Biochemist: The target is a Bet v I/Major latex protein domain-containing protein from Pentapetalae: MGVTGKLEVEVDIKCHGDLFHELFGKKPHHLPNITPDKVHICNAHEGDFGKPGSVISWDYTLDGKKCVAKEIVEAIDEENKSVRFKIIEGDLLKEFKCLTISVHVIPRGEETAVKWLAEFEKIADDGPYPTKIMDFCISITKDIEDHHLKA

The starting binder is a nanobody: EVQLQASGGGLVQAGGSLRLSCAASGRTNSGYPYAWFRQAPGKEREFVTAINKEYILWSYTDSVKGRFTISRDNAKNTVYLEMNSLKPEDTAVYYCATDGKGSKLADIIKGWPDYWGQGTQVTVSS

Predicted starting complex, target first:
């Protein structure tokens, strides 16, 4: 068993958080239109977008390298505005035995925080933390914000 | 060249609170990331939290979220670590650190930040 842990980041945004929850919960396939330089393709391989248990695939670029991922949507919580994804296949599992990524929308009056949580087990005890994918999540969060503020 | 001065440590009873300060000189704080690390006796230095213009990052290896809060006051060029509900296992030297603008999480956590302050000792008695 490798090292297990959690890494959490909160990103303050100036647009309405329901846009984020709707995007990741129901319309993740809109991401390639919003941030095409980072997210290129999003497909539903099993089930439909917006359904827990569905399997979603991603083509994306991280640090200039084309990557792929496949995930199960484990939960969509409409009350707490959160979505939980388990990574089941792809480049992220070259470094992690298990990786679950959650996105939460936290209202803060007129502003909102988007919280990303990575829960992981490393393949190797001295392997990296999931900081690259968390940096990626921060980056796409800002792109989504910029997209909606310009609308 | 930025210089960092950490302060505010001391002896406190379990359940108590402390506020650590990291005063920066040589540049304005706006737009730069700041981090707190800690090193308990006989242990490796560990990442605690970081703040940037856009985000706050927490590590959960020992849960400090909910007990610790990071903030900044750009008018005073100072970053703070507010520590509440302190436990004996929080006993450590606490270091503040900074990096260049646009530094990524991978750079802050996996490697040494570019600039370190001297540490301040926090001792929590049982």
């Amino acid at each position: 068993m490798g090292v297990t842990g959690k890494l959490e980041v909160e990103v303050d945004i100036k647009c309405h958080g329901d846009l984020f929850h709707e995007l990741f919960g129901k319309k993740p396939h809109h991401l390639p239109n919003i941030t095409p330089d980072k997210v290129h393709i999003c497909n539903a391989h099993e089930g439909d977008f917006g359904k827990p248990g569905s399997v979603i695939s991603w083509d994306y670029t991280l640090d200039g390298k084309k990557c792929v991922a496949k995930e199960i949507v484990e939960a969509i919580d409409e009350e707490n505005k959160s979505v939980r994804f388990k990574i089941i296949e792809g480049d992220l599992l070259k470094e992690f035995k298990c990786l679950t990524i959650s996105v939460h929308v936290i209202p803060r009056g007129e502003e909102t925080a988007v919280k990303w949580l990575a829960e992981f087990e490393k393949i190797a005890d001295d392997g990296p933390y999931p900081t690259k994918i968390m940096d990626f999540c921060i980056s796409i969060t800002k792109d989504i914000e910029d997209h909606h503020l310009k609308a | 060249e930025v210089q960092l001065q950490a302060s505010g440590g001391g002896l406190v009873q379990a359940g108590g609170s402390l506020r650590l300060s990291c005063a920066a000189s040589g540049r304005t704080n706006s737009g730069y990331p700041y981090a707190w690390f800690r090193q308990a006796p006989g242990k490796e230095r560990e990442f605690v939290t970081a703040i940037n213009k856009e985000y706050i990052l927490w590590s959960y290896t020992d849960s400090v979220k909910g007990r610790f809060t990071i903030s900044r006051d750009n008018a005073k060029n100072t970053v703070y670590l507010e520590m509440n509900s302190l436990k004996p296992e929080d006993t450590a030297v606490y270091y503040c650190a900074t990096d260049g603008k646009g530094s990524k999480l991978a750079d802050i956590i996996k490697g040494w930040p570019d600039y370190w302050g001297q540490g301040t000792q926090v001792t929590v008695s049982s």

Structural biologist: Every structure and outcome here comes from a structural model, so treat them as plausible predictions that no experiment has checked.

Biochemist: Numbering sequentially along each chain, what does Ser59Glu in the binder's CDR2 do?

Structural biologist: It is predicted to weaken binding. Ser59 only grazes the target's Lys6 and Leu7, and with glutamate the model cannot place the binder reliably. A larger, charged group may fit poorly here. The starting design remains the parent, the best so far.

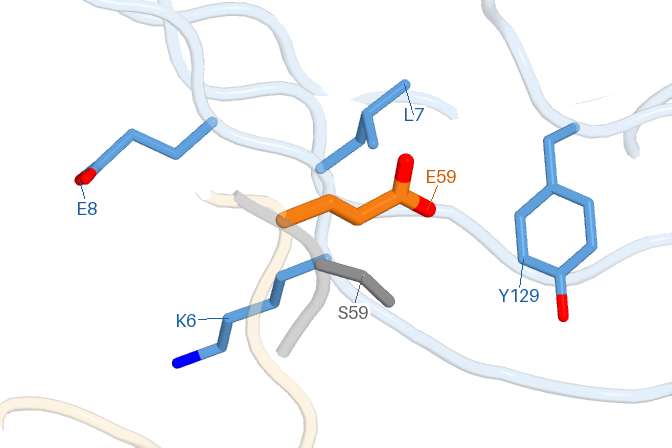
Ser59Glu overlaid on the parent's pose, with the old side chain gray, the new one orange, and target Lys6, Leu7, Glu8 and Tyr129 blue. The close-ups each come from a single predicted structure, whose polar contacts are dashed; the discussion ignores those that don't recur across predictions.

Biochemist: What about Ile56Ala?

Structural biologist: That is a predicted loss. Ile56 makes a backbone hydrogen bond with Glu10 on a target strand, while the alanine candidate has no dependable pose. Alanine has the same backbone groups, so I suspect isoleucine's preference for an extended shape helps align them.

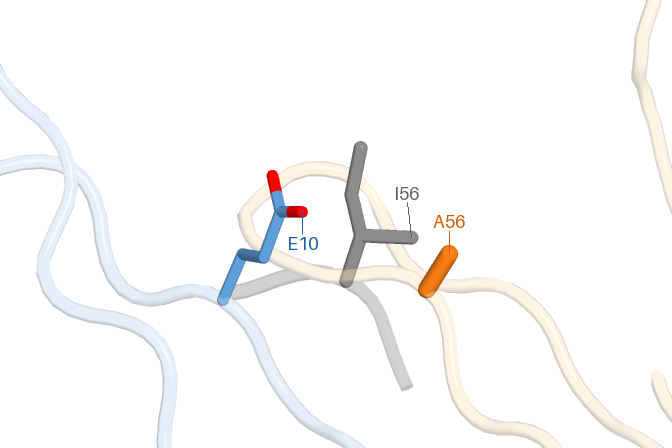
Ile56Ala beside target Glu10.

Biochemist: And Leu105Val, in CDR3?

Structural biologist: This candidate is less likely to bind, by the model. Leu105 rests against Met134, Asp135 and Ile138 on the target's helix, and its backbone hydrogen-bonds to Asp135. With valine the placement becomes uncertain, perhaps because the shorter side chain cannot cover that patch.

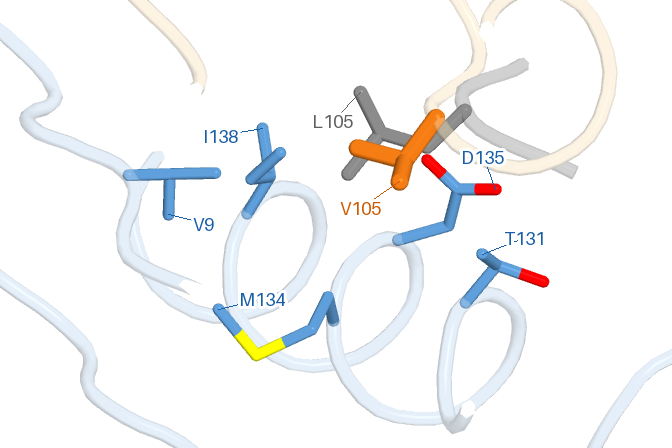
Leu105Val with target Val9, Thr131, Met134, Asp135 and Ile138.

Biochemist: How does Leu57Val in CDR2 fare?

Structural biologist: It is predicted to strengthen binding. Leucine lies against the target's Leu7, whereas valine meets Val9 on the same strand. Valine stays hydrophobic and favors strand geometry, which may suit a segment paired with the target's backbone. This candidate becomes the parent.

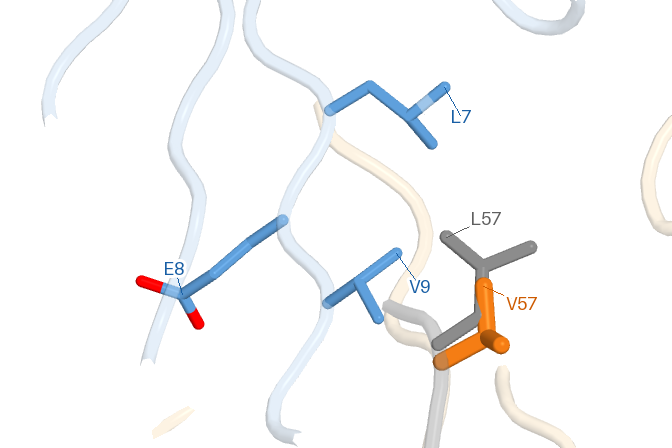
Leu57Val alongside target Leu7, Glu8 and Val9.

Biochemist: What happens with Pro113Phe in CDR3?

Structural biologist: It brings a large predicted gain. Neither residue keeps a consistent contact with the target, so the contacts don't explain it. Replacing proline might change how the loop settles, but that is conjecture. The swap is carried forward with Val57.

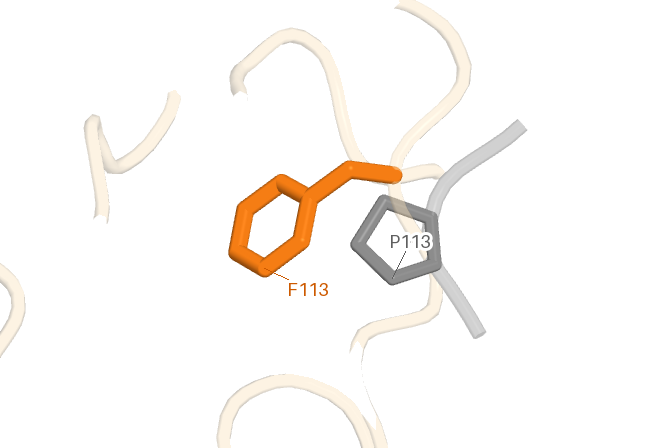
Pro113Phe, with no target residue near enough to draw.

Biochemist: What does Glu54Arg do in CDR2?

Structural biologist: It is predicted to be neutral. Both residues bond backbone to backbone with the target's Asp12 and lean on its Lys142. Arginine adds a salt bridge to target Glu145 but brings positive charge near Lys142, and those effects may cancel. The parent keeps Glu54.

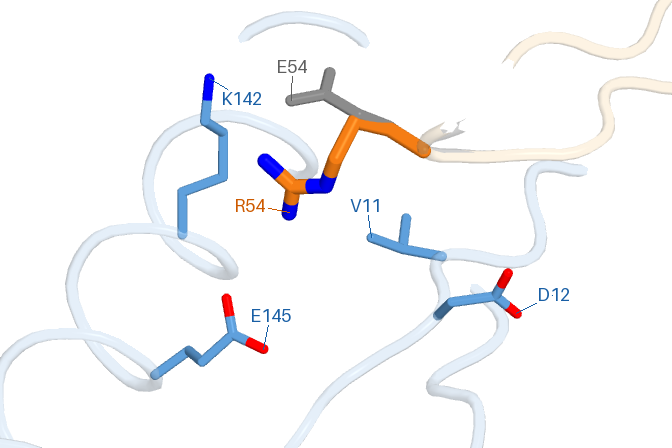
Glu54Arg with target Val11, Asp12, Lys142 and Glu145.

Biochemist: And next door, Tyr55Lys?

Structural biologist: That is predicted to be strongly deleterious. Tyr55 covers the target's Val9, Val11 and Ile138, a hydrophobic patch that probably disfavors a charge. Lysine only brushes target Glu10 and Asp12, and the binder shifts. Its Glu54 loses both contacts, its Val57 takes over the backbone bond to Glu10 from Ile56, and its Ile56 and Trp58 move against Ile138 and Val9, respectively.

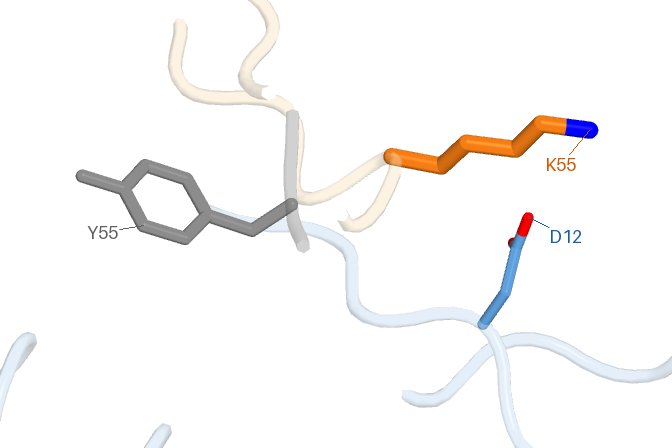
Tyr55Lys near target Asp12, with the parent overlaid on the new pose.

Biochemist: How about Ile109Ser in CDR3?

Structural biologist: Binding is predicted to weaken sharply. In the parent, Ile109 sits against the target's Leu7, while serine just skims target Thr131. The binder's Lys104 gains contact with target Asp135, and its Glu54 leaves Lys142. Losing a hydrophobic partner for Leu7 is the likely cost.

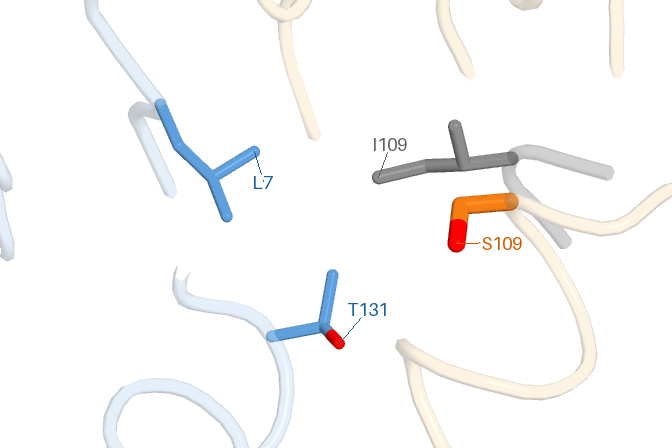
Ile109Ser with target Leu7 and Thr131.

Biochemist: What comes of Glu54Asp?

Structural biologist: A large predicted loss. Aspartate keeps neither the backbone bond to target Asp12 nor the contact with Lys142, and the binder's framework Tyr60 loses a hydrogen bond to target Glu8. Since arginine is tolerated, length seems to matter more here than charge.

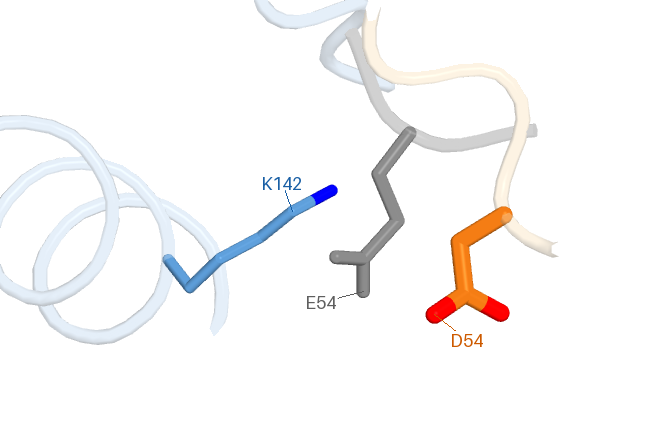
Glu54Asp near target Lys142.

Biochemist: What does the model make of Tyr55Leu?

Structural biologist: It rates this candidate much less likely to bind. Leucine still touches the target's Val11 and Ile138 but misses Val9, which the binder's Leu105 picks up. The binder's Glu54 also loses contact with target Lys142. Hydrophobicity alone appears insufficient without the ring's reach.

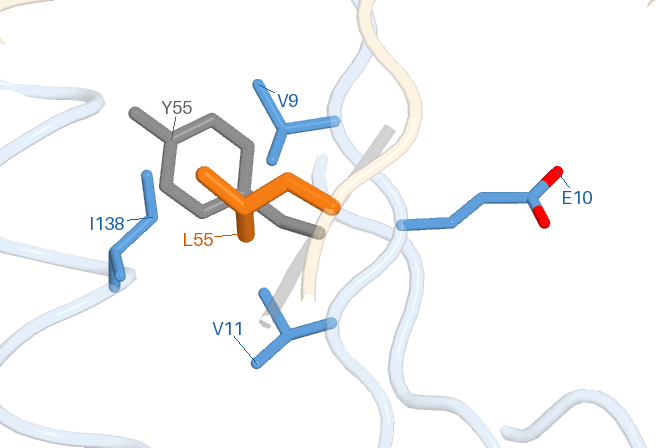
Tyr55Leu with target Val9, Glu10, Val11 and Ile138.

Biochemist: And Leu105Lys?

Structural biologist: It is predicted to weaken binding greatly. The parent's leucine nestles among target Thr131, Met134, Asp135 and Ile138, and lysine yields no trustworthy pose. Although Asp135 offers an opposite charge, the nonpolar surface around it probably suits leucine better.

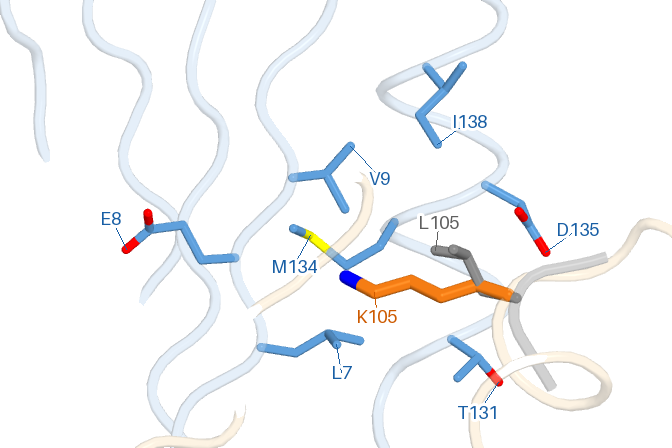
Leu105Lys overlaid on the parent's pose, with target residues including Thr131, Met134, Asp135 and Ile138.

Biochemist: How does Ile56Leu turn out?

Structural biologist: The predicted loss is large. Leucine keeps the backbone bond to target Glu10 and even adds packing against it, but the binder's Tyr60 loses a hydrogen bond to target Glu8. Those changes hardly explain the size. Alanine and leucine both lack isoleucine's branch at the beta carbon, which may steady this strand.

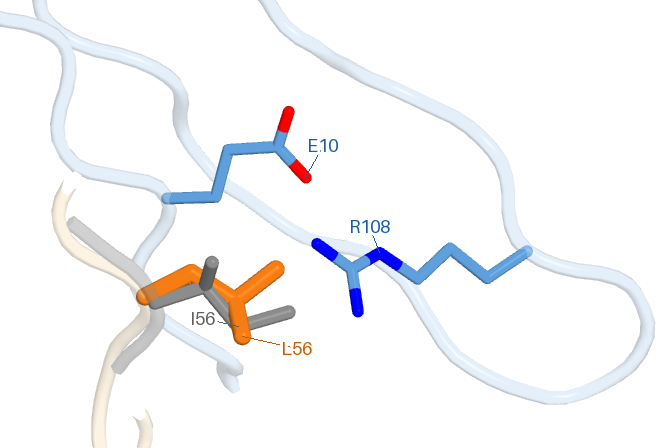
Ile56Leu with target Glu10 and Arg108.

Biochemist: What about Trp58Ser in CDR2?

Structural biologist: That swap is predicted to be beneficial. Tryptophan and serine make the same backbone bond with the target's Glu8, so the bulky ring seems dispensable, though the contacts don't show why serine is favored. This candidate is the new parent.

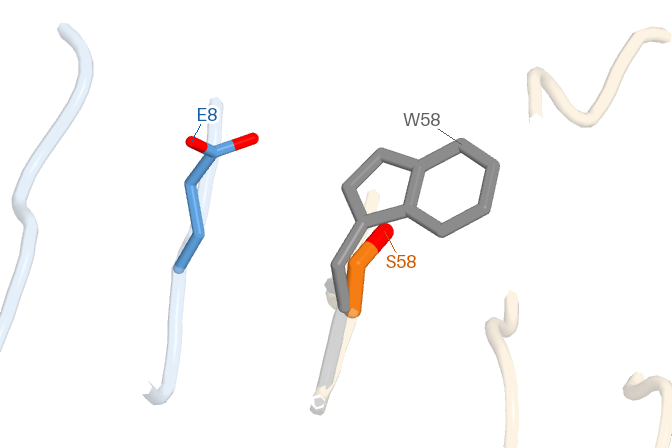
Trp58Ser beside target Glu8.

Biochemist: On that parent, what does Tyr55Val do?

Structural biologist: It makes binding far less likely, by the model. Like leucine, valine retains target Val11 and Ile138 but gives up Val9, which the binder's Leu105 now touches. The binder's Lys65 also comes near the like-charged target Lys6. Again, a smaller side chain seems unable to span the patch.

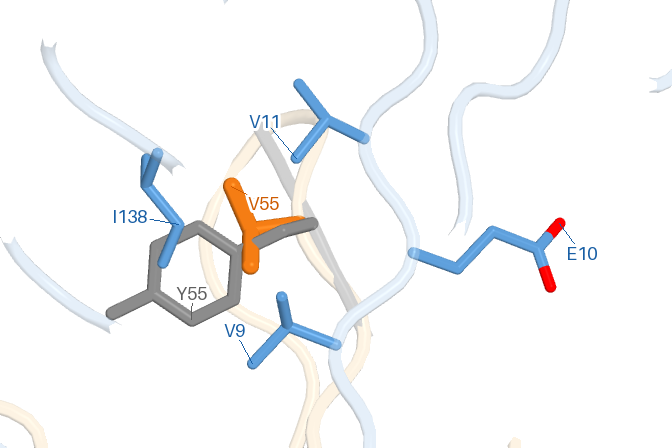
Tyr55Val with target Val9, Glu10, Val11 and Ile138.

Biochemist: And Leu105Thr?

Structural biologist: It is predicted to be highly deleterious. Leucine's seat on the target helix, from Thr131 to Ile138, gives way to an uncertain pose. Threonine is shorter and more polar, so together with valine and lysine it suggests a need for both reach and nonpolar character.

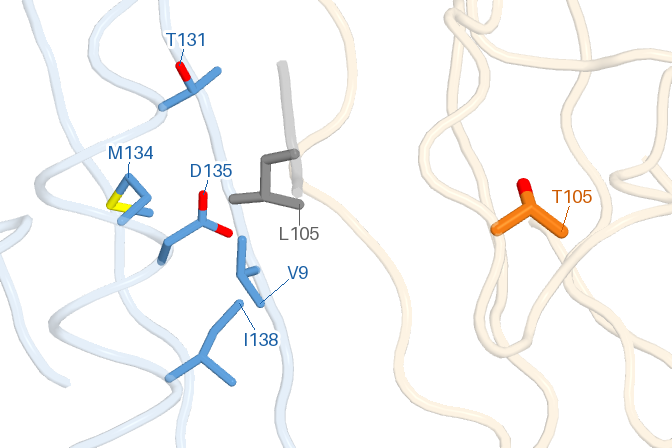
Leu105Thr overlaid on the parent's pose, with target Val9, Thr131, Met134, Asp135 and Ile138.

Biochemist: Which design comes out best overall?

Structural biologist: The one carrying Leu57Val, Trp58Ser and Pro113Phe, a large predicted gain over the start with a confidently modelled interface: EVQLQASGGGLVQAGGSLRLSCAASGRTNSGYPYAWFRQAPGKEREFVTAINKEYIVSSYTDSVKGRFTISRDNAKNTVYLEMNSLKPEDTAVYYCATDGKGSKLADIIKGWFDYWGQGTQVTVSS

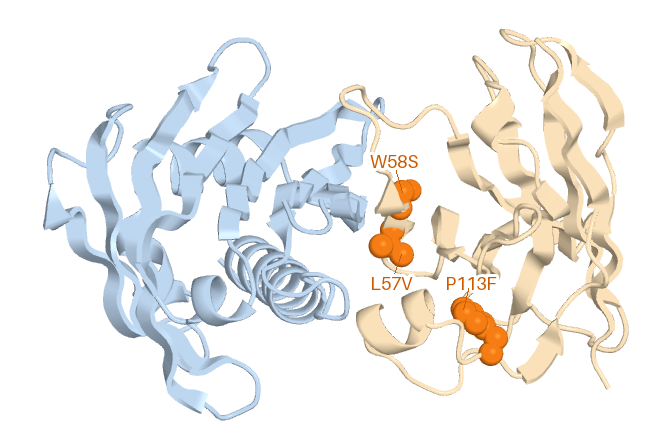
The whole final complex, with the target pale blue, the binder pale orange and the side chains changed from the start as orange spheres.

Biochemist: So what does this target want from a binder?

Structural biologist: The predictions favor backbone pairing along its strand, with binder positions 54, 56, 58 and 60 bonding to target Asp12, Glu10, Glu8 and Lys6, respectively. Within that stretch of the binder they prefer a long side chain of either charge at 54, beta-branched residues at 56 and 57, and small serines at 58 and 59.

They also favor hydrophobic cover across the target's strand and helix. The binder's aromatic Tyr55 spans target Val9, Val11 and Ile138, its Leu105 sits on the helix, and its Ile109 meets target Leu7. Phenylalanine is strongly preferred to proline at binder position 113, for reasons the contacts leave open.

By the model, avoid shortening 54, losing the beta branch at 56, putting glutamate at 59, or using smaller, polar or charged replacements at 55 and 105, and keep 109 hydrophobic. Even conservative-looking swaps can carry a large predicted cost.